# A nanobody against a Lactobacillus IrrE N-terminal-like domain protein

A lysine on one of the target's helices sits in the middle of this binding site, with the nanobody's CDR1 and CDR2 loops gathered around it. The target is an IrrE N-terminal-like domain-containing protein from Lactobacillus, and the sequence shown may be one domain of it. Every structure and outcome here is computed, and none rests on a binding measurement.

Target sequence: MNNTTKYLFNFAYDNQISIILDKKINVPFSDPKRRLVVINNYEPFPLAHEIAHILNDDPGILYFTQSKSSIEGGANKLAVKLLAEYYFDELDPELYNIDTFIRYYHIPTYLRDYCFDVIKWSKN

Starting nanobody: QVQLVESGGGSVQAGGSLRLSCAASGYTILAYDMGWFRQAPGKEREGVAALKTLTGKTYYADSVKGRFTVSLDNAKNTVYLQMNSLKPEDTALYYCAATSVLLRGRLGPDRVDYWGQGTQVTVSA

Computed backbone of the complex, before any changes:
């Protein structure tokens, strides 16, 4: 388990979010009413995305690959911020690079504008 | 986009308390770090308090430390400023602020992306 995933597990614990690893499921999902996230691997972005559904108190059961609603947009934005809090922590702002961050976490490239919105890093 | 609406301002005698609210609409407040600024007549806008919404870490101006508390209610998408032991020097227009820049200390006005319209606080002697 890499350090980013350990950070996300600790964050979830501190926020009363349960995480279950089940390698038999096809996609990660979350159940905000139960404050439960179920993952099938330790990849940081899908995990952060499902934690974000819990933090947003989104309705119903939400599967990672379902991605065209304002609910999914909200979860993506918050997932990016959650990863950015860890990734850019103690990093010199002059070294901030959105594309390196996206590649490091395998963030879908269509989310590049969300990364700019959350971070707006290099101009301050 | 993000809209910020402050409320809770008013008049109070010295030693009193007020609680300001800043309701956000648009994206979740957790997607930003938040702050409160104030501006007295003839003075520059100054940062009063700031909050990292994901971690809960807070920052305060020395002039308000121990008297003011910033907090978050995620369920209501709202940030609060509890102001206790108010002094006439606290009289100002108070602004809510949101930043997309990762907050690492005090929030400067040059890093604010969205401002509220402000709410007046008047503290009489």
């Amino acid at each position: 388990m890499n350090n980013t995933t350990k950070y996300l597990f600790n964050f979830a614990y501190d926020n009363q979010i349960s995480i279950i690893l089940d390698k038999k499921i096809n996609v990660p999902f979350s159940d905000p009413k139960r404050r439960l996230v179920v993952i099938n691997n330790y990849e940081p972005f899908p995990l952060a995305h499902e934690i974000a559904h819990i933090l947003n108190d989104d309705p119903g059961i939400l599967y990672f690959t379902q991605s065209k609603s304002s609910i999914e947009g909200g979860a993506n934005k918050l997932a990016v911020k959650l990863l950015a809090e860890y990734y850019f922590d103690e990093l010199d702002p002059e070294l901030y690079n959105i594309d390196t961050f996206i590649r490091y976490y395998h963030i879908p490239t269509y989310l590049r504008d969300y990364c700019f919105d959350v971070i707006k890093w290099s101009k301050n | 986009q993000v809209q910020l609406v402050e409320s809770g301002g008013g008049s109070v005698q010295a030693g009193g308390s007020l609680r300001l609210s800043c309701a956000a609409s648009g994206y979740t407040i957790l997607a930003y770090d938040m702050g409160w600024f104030r501006q007295a007549p003839g003075k520059e806008r100054e940062g009063v308090a700031a909050l990292k919404t994901l971690t809960g870490k807070t920052y305060y101006a020395d002039s308000v430390k121990g008297r003011f508390t910033v907090s978050l209610d995620n369920a209501k998408n709202t940030v609060y400023l509890q102001m206790n032991s108010l002094k006439p020097e606290d009289t100002a227009l108070y602004y809510c602020a949101a930043t997309s820049v990762l907050l690492r200390g005090r929030l400067g006005p040059d890093r604010v992306d969205y401002w509220g319209q402000g709410t007046q606080v008047t503290v009489s002697a």

Residues are numbered sequentially along each chain, without an antibody numbering scheme. The central lysine is target Lys81, with Leu78, Leu82 and Glu85 nearby on the same helix. The nanobody's CDR3 reaches from this helix toward Lys120, near the target's C-terminus. Each round makes substitutions in the reference, the best design so far, and is compared with it.

## Around target Lys81 and Glu85

Round 1 makes Asp33Gly in CDR1, which is predicted to impair binding severely. In the reference, Asp33 forms a salt bridge with target Lys81 while lying close to the like-charged Glu85. Glycine removes both the attraction and the repulsion, and the variant has no reliable docked arrangement. The salt bridge is probably worth more than the repulsion costs, though glycine may also loosen the loop. The reference stays.

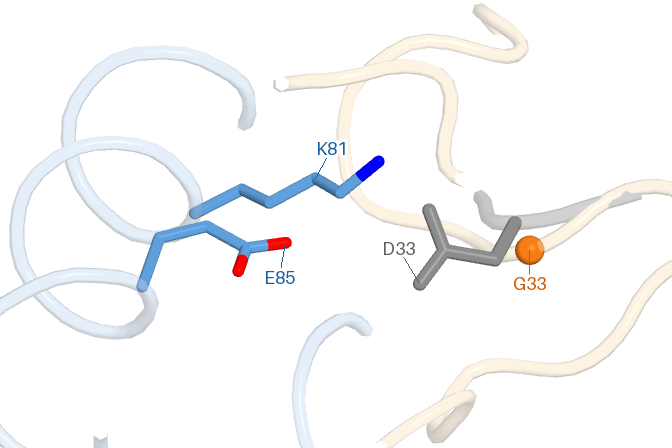
Asp33Gly, laid onto the earlier design's pose, with the old side chain in gray, the new residue in orange and target Lys81 and Glu85 in blue. Dashes in these pictures mark polar contacts in a single prediction; a bond that most other predictions lack is treated as absent in the text.

In round 2, Leu54Phe in CDR2 and Arg104Ser in CDR3 are together predicted to impair binding greatly. Leu54 rests against target Leu78, Lys81 and Leu82. Arg104 lies against target Pro93 and hydrogen-bonds to Tyr96 and the backbone of Leu91. Phenylalanine may be too bulky for the first spot, and serine is probably too short for the second. With no trustworthy model of the complex, the blame cannot be divided, and both are dropped.

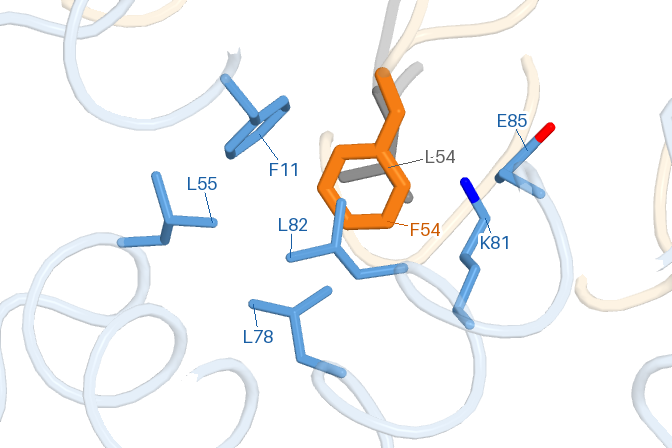
Leu54Phe beside target Phe11, Leu78, Lys81 and Leu82.

Round 3 tries Leu102Lys in CDR3, and it is predicted to impair binding heavily. Leu102 nestles against target Ala84, Glu85 and Phe88. A lysine might seem a natural partner for Glu85, yet the variant finds no convincing placement. The likely reason is that this spot needs a nonpolar side chain, and partly burying a charge is costly. Leucine remains.

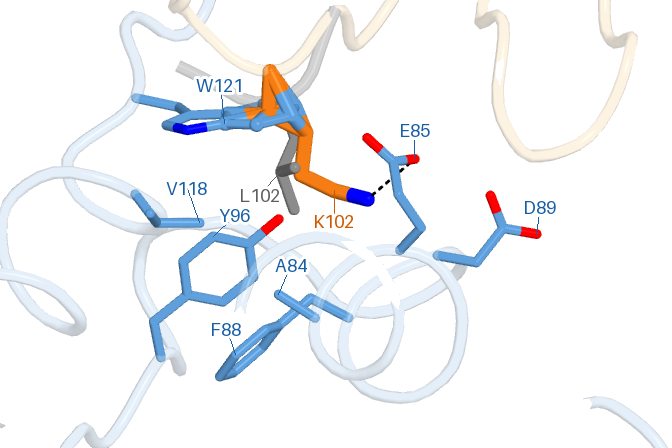
Leu102Lys with target Ala84, Glu85, Phe88 and Val118.

Leu54Pro, alone in round 4, is predicted to impair binding sharply. The leucine's fit against target Leu78, Lys81 and Leu82 gives way to an uncertain docking. Proline has less reach and constrains the backbone, so it could both uncover this greasy patch and distort CDR2. It is discarded.

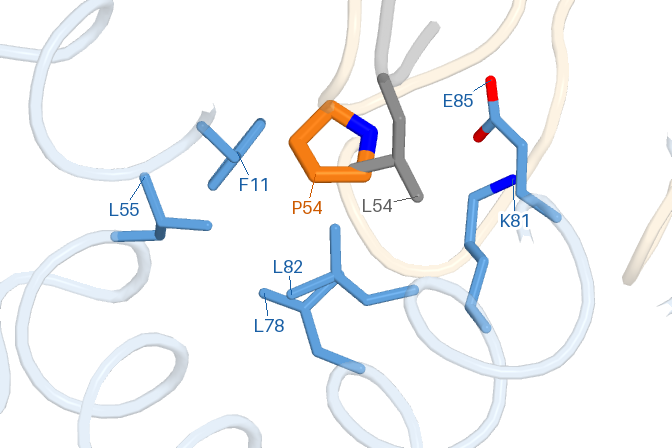
Leu54Pro facing target Leu78, Lys81 and Leu82.

Round 5 pairs Thr53Leu with Leu54Tyr and is predicted to impair binding by a wide margin. Thr53 hydrogen-bonds to target Lys81, which a leucine side chain cannot do, while tyrosine puts a large ring where Leu54 meets the helix. No dependable complex emerges, and neither is kept. The results at position 54 fit a preference for leucine's size and shape, although only proline is tested by itself.

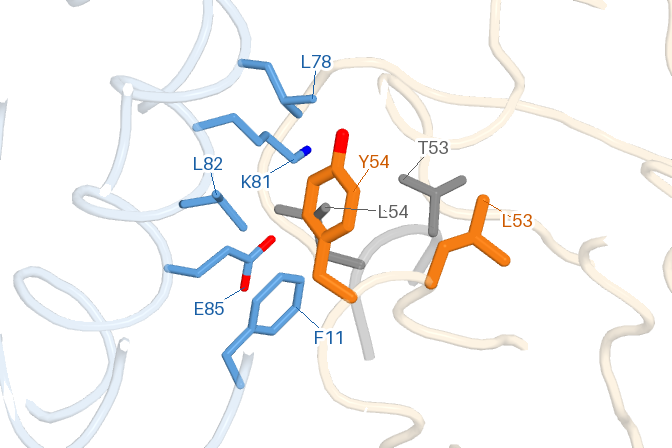
Leu54Tyr and Thr53Leu near target Leu78, Lys81, Leu82 and Glu85.

## The CDR1 flank near target Lys77

Round 6 combines Ala31Trp and Tyr32Glu, which are predicted to leave binding about the same. Ala31 only grazes target Leu78 and Lys81, whereas tryptophan lies against Gly74, Lys77 and Leu78 and hydrogen-bonds to Asn56. Nanobody residue 32 keeps its backbone hydrogen bond to Lys81. The added contacts bring no net gain, either because they are worth little or because the glutamate offsets them. The reference is unchanged.

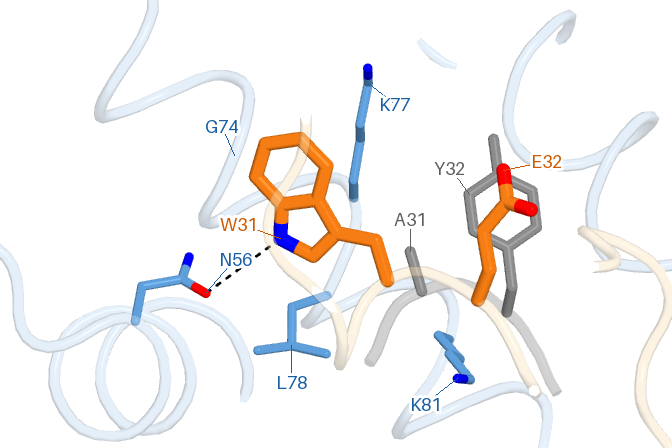
Ala31Trp and Tyr32Glu with target Asn56, Gly74, Lys77, Leu78 and Lys81.

## CDR3 and the edges of the site

In round 7, Val101Ala and Gly108Pro are predicted to improve binding. Val101 leans on target Lys120, while the smaller alanine just brushes Asp117 and Val118. Gly108 has no lasting contact, and proline only skims target Asn124. These light touches do not explain the gain. In the new model, however, nanobody Leu102 also meets target Val118 and forms a backbone-to-backbone hydrogen bond with it. A smaller residue 101 may let the loop settle closer, or proline may stiffen it. Neither can be credited alone, and both enter the reference.

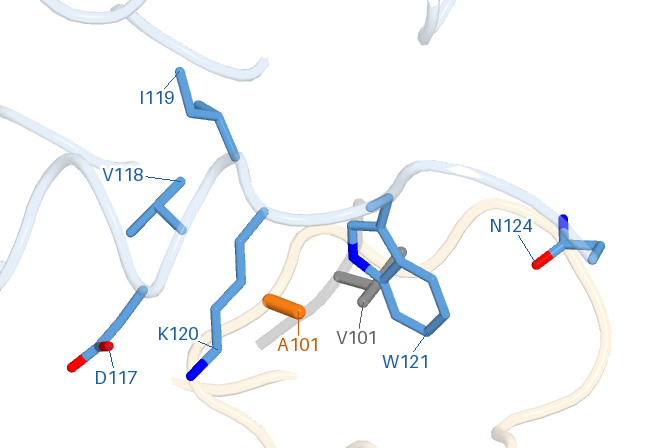
Val101Ala beside target Asp117, Val118 and Lys120.

Round 8 introduces Leu102Pro, which is predicted to impair binding drastically. Leu102 now touches target Ala84, Glu85, Phe88 and Val118, in addition to its backbone bond. Proline can neither fill the same space nor donate a backbone hydrogen bond, and the variant cannot be placed with confidence. Together with the lysine result, this suggests a need for a full-sized nonpolar side chain. Leu102 is retained.

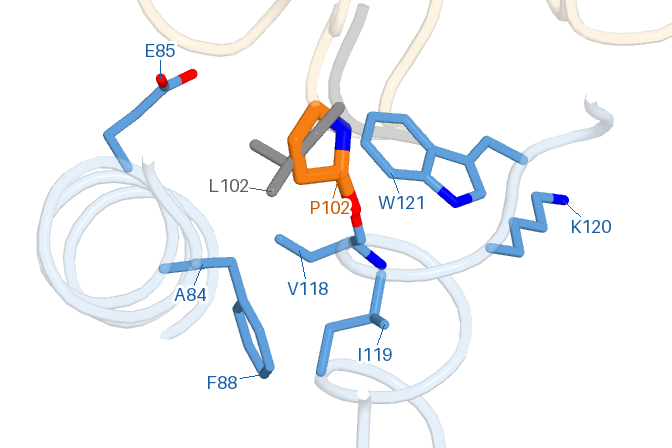
Leu102Pro among target Ala84, Glu85, Phe88 and Val118.

Tyr27Trp in CDR1 and Pro108Phe in CDR3, the substitutions of round 9, are predicted to make little difference to binding. Tyr27 rests on target Lys77 and Pro108 skims Asn124, but neither replacement holds a steady contact. Nanobody Ser100 also loses touch with target Asp117. These peripheral contacts appear dispensable, and the pair is not adopted.

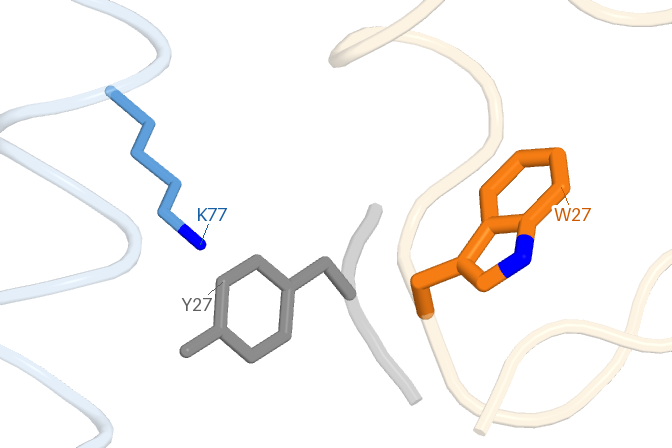
Tyr27Trp near target Lys77.

Round 10 makes Ser100Leu, and this is predicted to improve binding. Serine and leucine both sit against target Asp117, so the partner is the same. Leucine may cover more of the helix surface there, or it may steady CDR3. The gain comes even though nanobody Tyr27 parts from target Lys77 and nanobody Thr28 from target Asn56. Leu100 is carried forward.

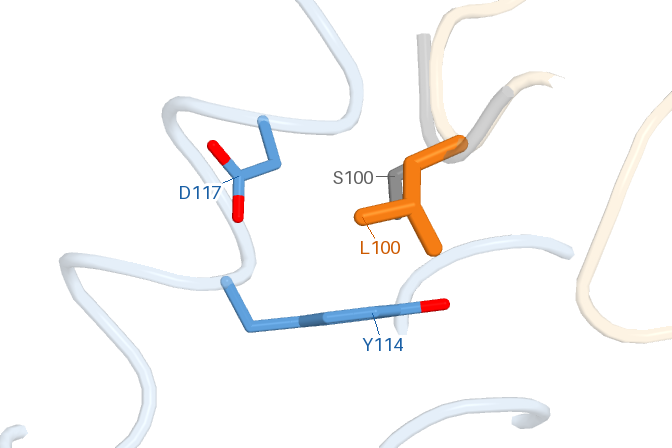
Ser100Leu with target Tyr114 and Asp117.

With Arg106Glu in round 11, predicted binding is essentially unchanged. Either side chain makes only glancing contact with target Trp121, which probably explains why reversing the charge is tolerated. Elsewhere, target Lys120 loses its contact with nanobody Ala101 and its salt bridge with nanobody Asp113, at no evident net cost. The reference keeps arginine.

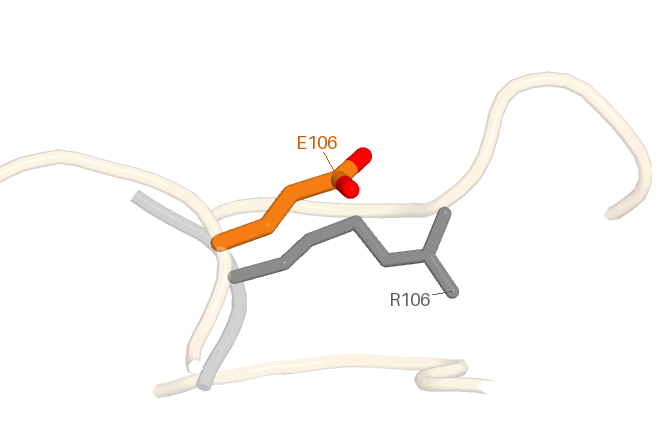
Arg106Glu, with no target residue near enough to be drawn.

## CDR1 and CDR3 along the Lys81 helix

Round 12 tests Ala31Arg, which is predicted to improve binding greatly. Ala31 makes only faint contact with target Leu78, Lys81 and Tyr114. The arginine's one notable feature is its closeness to target Lys77, a like charge that would ordinarily repel it, so the contacts do not account for this result. Bulk alone seems an unlikely explanation, since tryptophan brought no gain here, albeit alongside another substitution and in an earlier reference. Arg31 joins the reference.

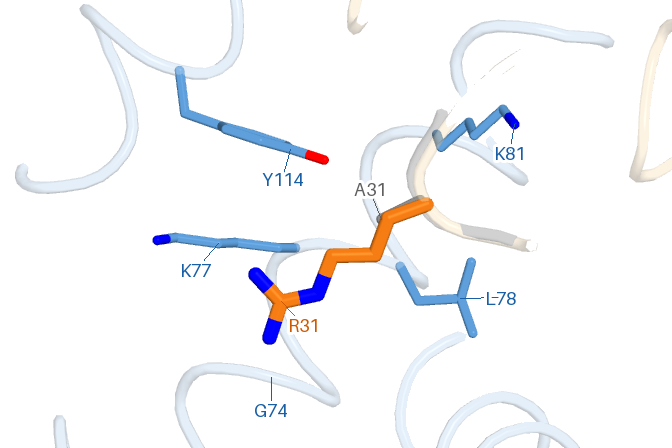
Ala31Arg near target Gly74, Lys77, Leu78, Lys81 and Tyr114.

In round 13, Ala101Val and Arg104Lys are predicted to impair binding. Ala101 by now rests on target Lys120, whereas the restored valine meets Lys81 and Val118. Arg104 hydrogen-bonds to target Tyr96 and lies against Trp121; lysine instead hydrogen-bonds to the backbones of Asp89 and Leu91 and touches Pro93.

The rest of the loop shifts too. Nanobody Leu100 gains target Val118 and nanobody Leu103 gains target Phe88, but Leu102 leaves target Lys81, Ala84 and Glu85. Unseating Leu102 plausibly outweighs the new contacts, though either substitution could be responsible. Both are set aside.

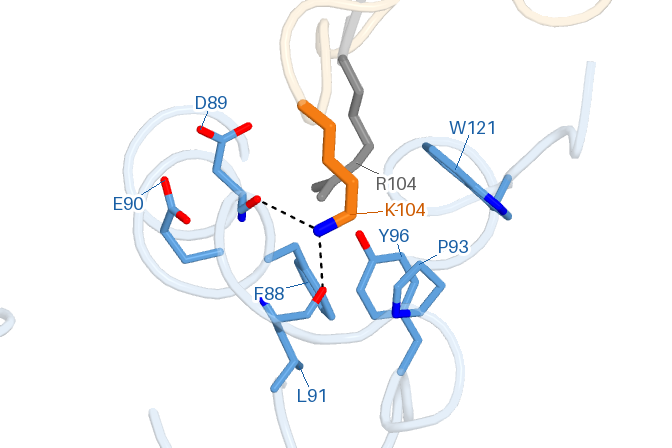
Arg104Lys with target Asp89, Leu91, Pro93, Tyr96 and Trp121.

Tyr32Phe, in round 14, is predicted to have no appreciable effect on binding. The backbone hydrogen bond to target Lys81 persists, as it did with glutamate. This position appears to engage the target through its main chain, leaving the tyrosine hydroxyl with little to do. The reference stands.

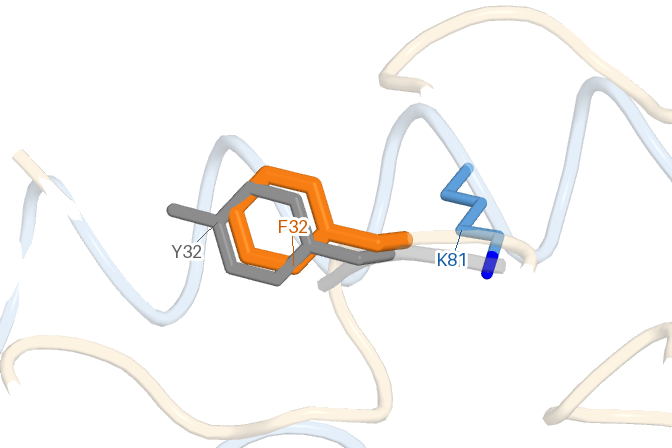
Tyr32Phe beside target Lys81.

Round 15 makes Asp33Thr, which is predicted to impair binding severely. The salt bridge to target Lys81 shrinks to a slight touch, and nanobody Leu30, Tyr32 and Thr53 all lose their hydrogen bonds to that lysine. In CDR3, Leu100 gains a backbone hydrogen bond to Lys81 and a contact with target Tyr114, and Leu102 gains target Phe88, but these do not compensate. Since glycine fared similarly, the aspartate's charge probably holds Lys81 where its other partners can reach it. Asp33 stays.

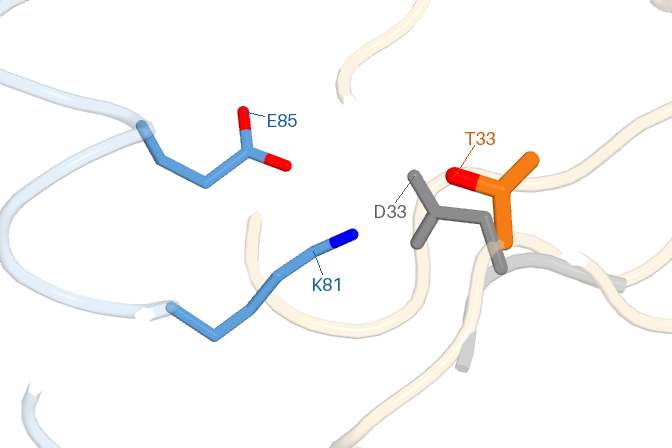
Asp33Thr with target Lys81 and Glu85.

## The resulting complex

The best design overall comes from round 12 and carries Ala31Arg, Ser100Leu, Val101Ala and Gly108Pro. Its interface is modelled with confidence, and it is predicted to bind far better than the starting nanobody.

Final nanobody: QVQLVESGGGSVQAGGSLRLSCAASGYTILRYDMGWFRQAPGKEREGVAALKTLTGKTYYADSVKGRFTVSLDNAKNTVYLQMNSLKPEDTALYYCAATLALLRGRLPPDRVDYWGQGTQVTVSA

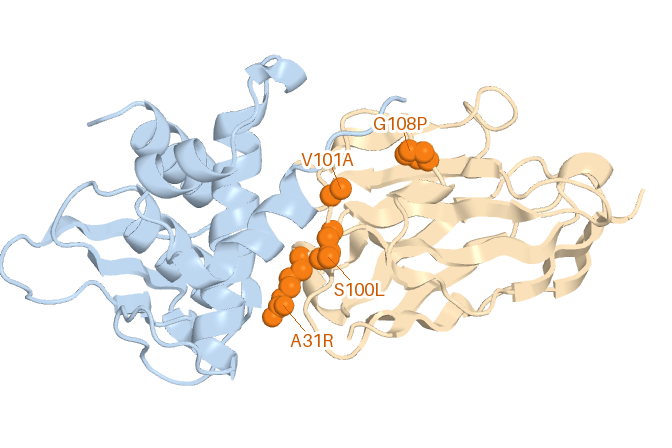
The whole final complex, with the target in pale blue, the nanobody in pale orange and the side chains that differ from the start as orange spheres.

## What this target wants from a binder

The predictions favor a binder organized around target Lys81, with an aspartate at nanobody position 33 for the salt bridge and hydrogen bonds from Thr53 and the backbones of residues 30 and 32. Nanobody Lys52 pairs with the neighboring target Glu85 in both the starting and final models, though it is never varied.

They also favor leucine at two nonpolar spots. Nanobody Leu54 covers target Phe11, Leu78, Lys81 and Leu82, while Leu102 fits against Lys81, Ala84, Glu85 and Val118 and bonds to the Val118 backbone. Leucine at 100 and arginine at 31 each give a predicted gain, the latter for reasons the contacts leave open. Ala101 and Pro108 are supported as a pair. Arg104, reaching target Tyr96 and Trp121, is the safer choice at its position, although it is never changed alone.

The models argue against removing the charge at 33, placing proline at 54 or 102, or placing lysine at 102. Aromatic rings at 54 are suspect on weaker evidence. Positions 27, 32 and 106 look more forgiving, and extra contacts are no gain in themselves, especially when they come at the expense of the hold on Lys81 or the seating of Leu102.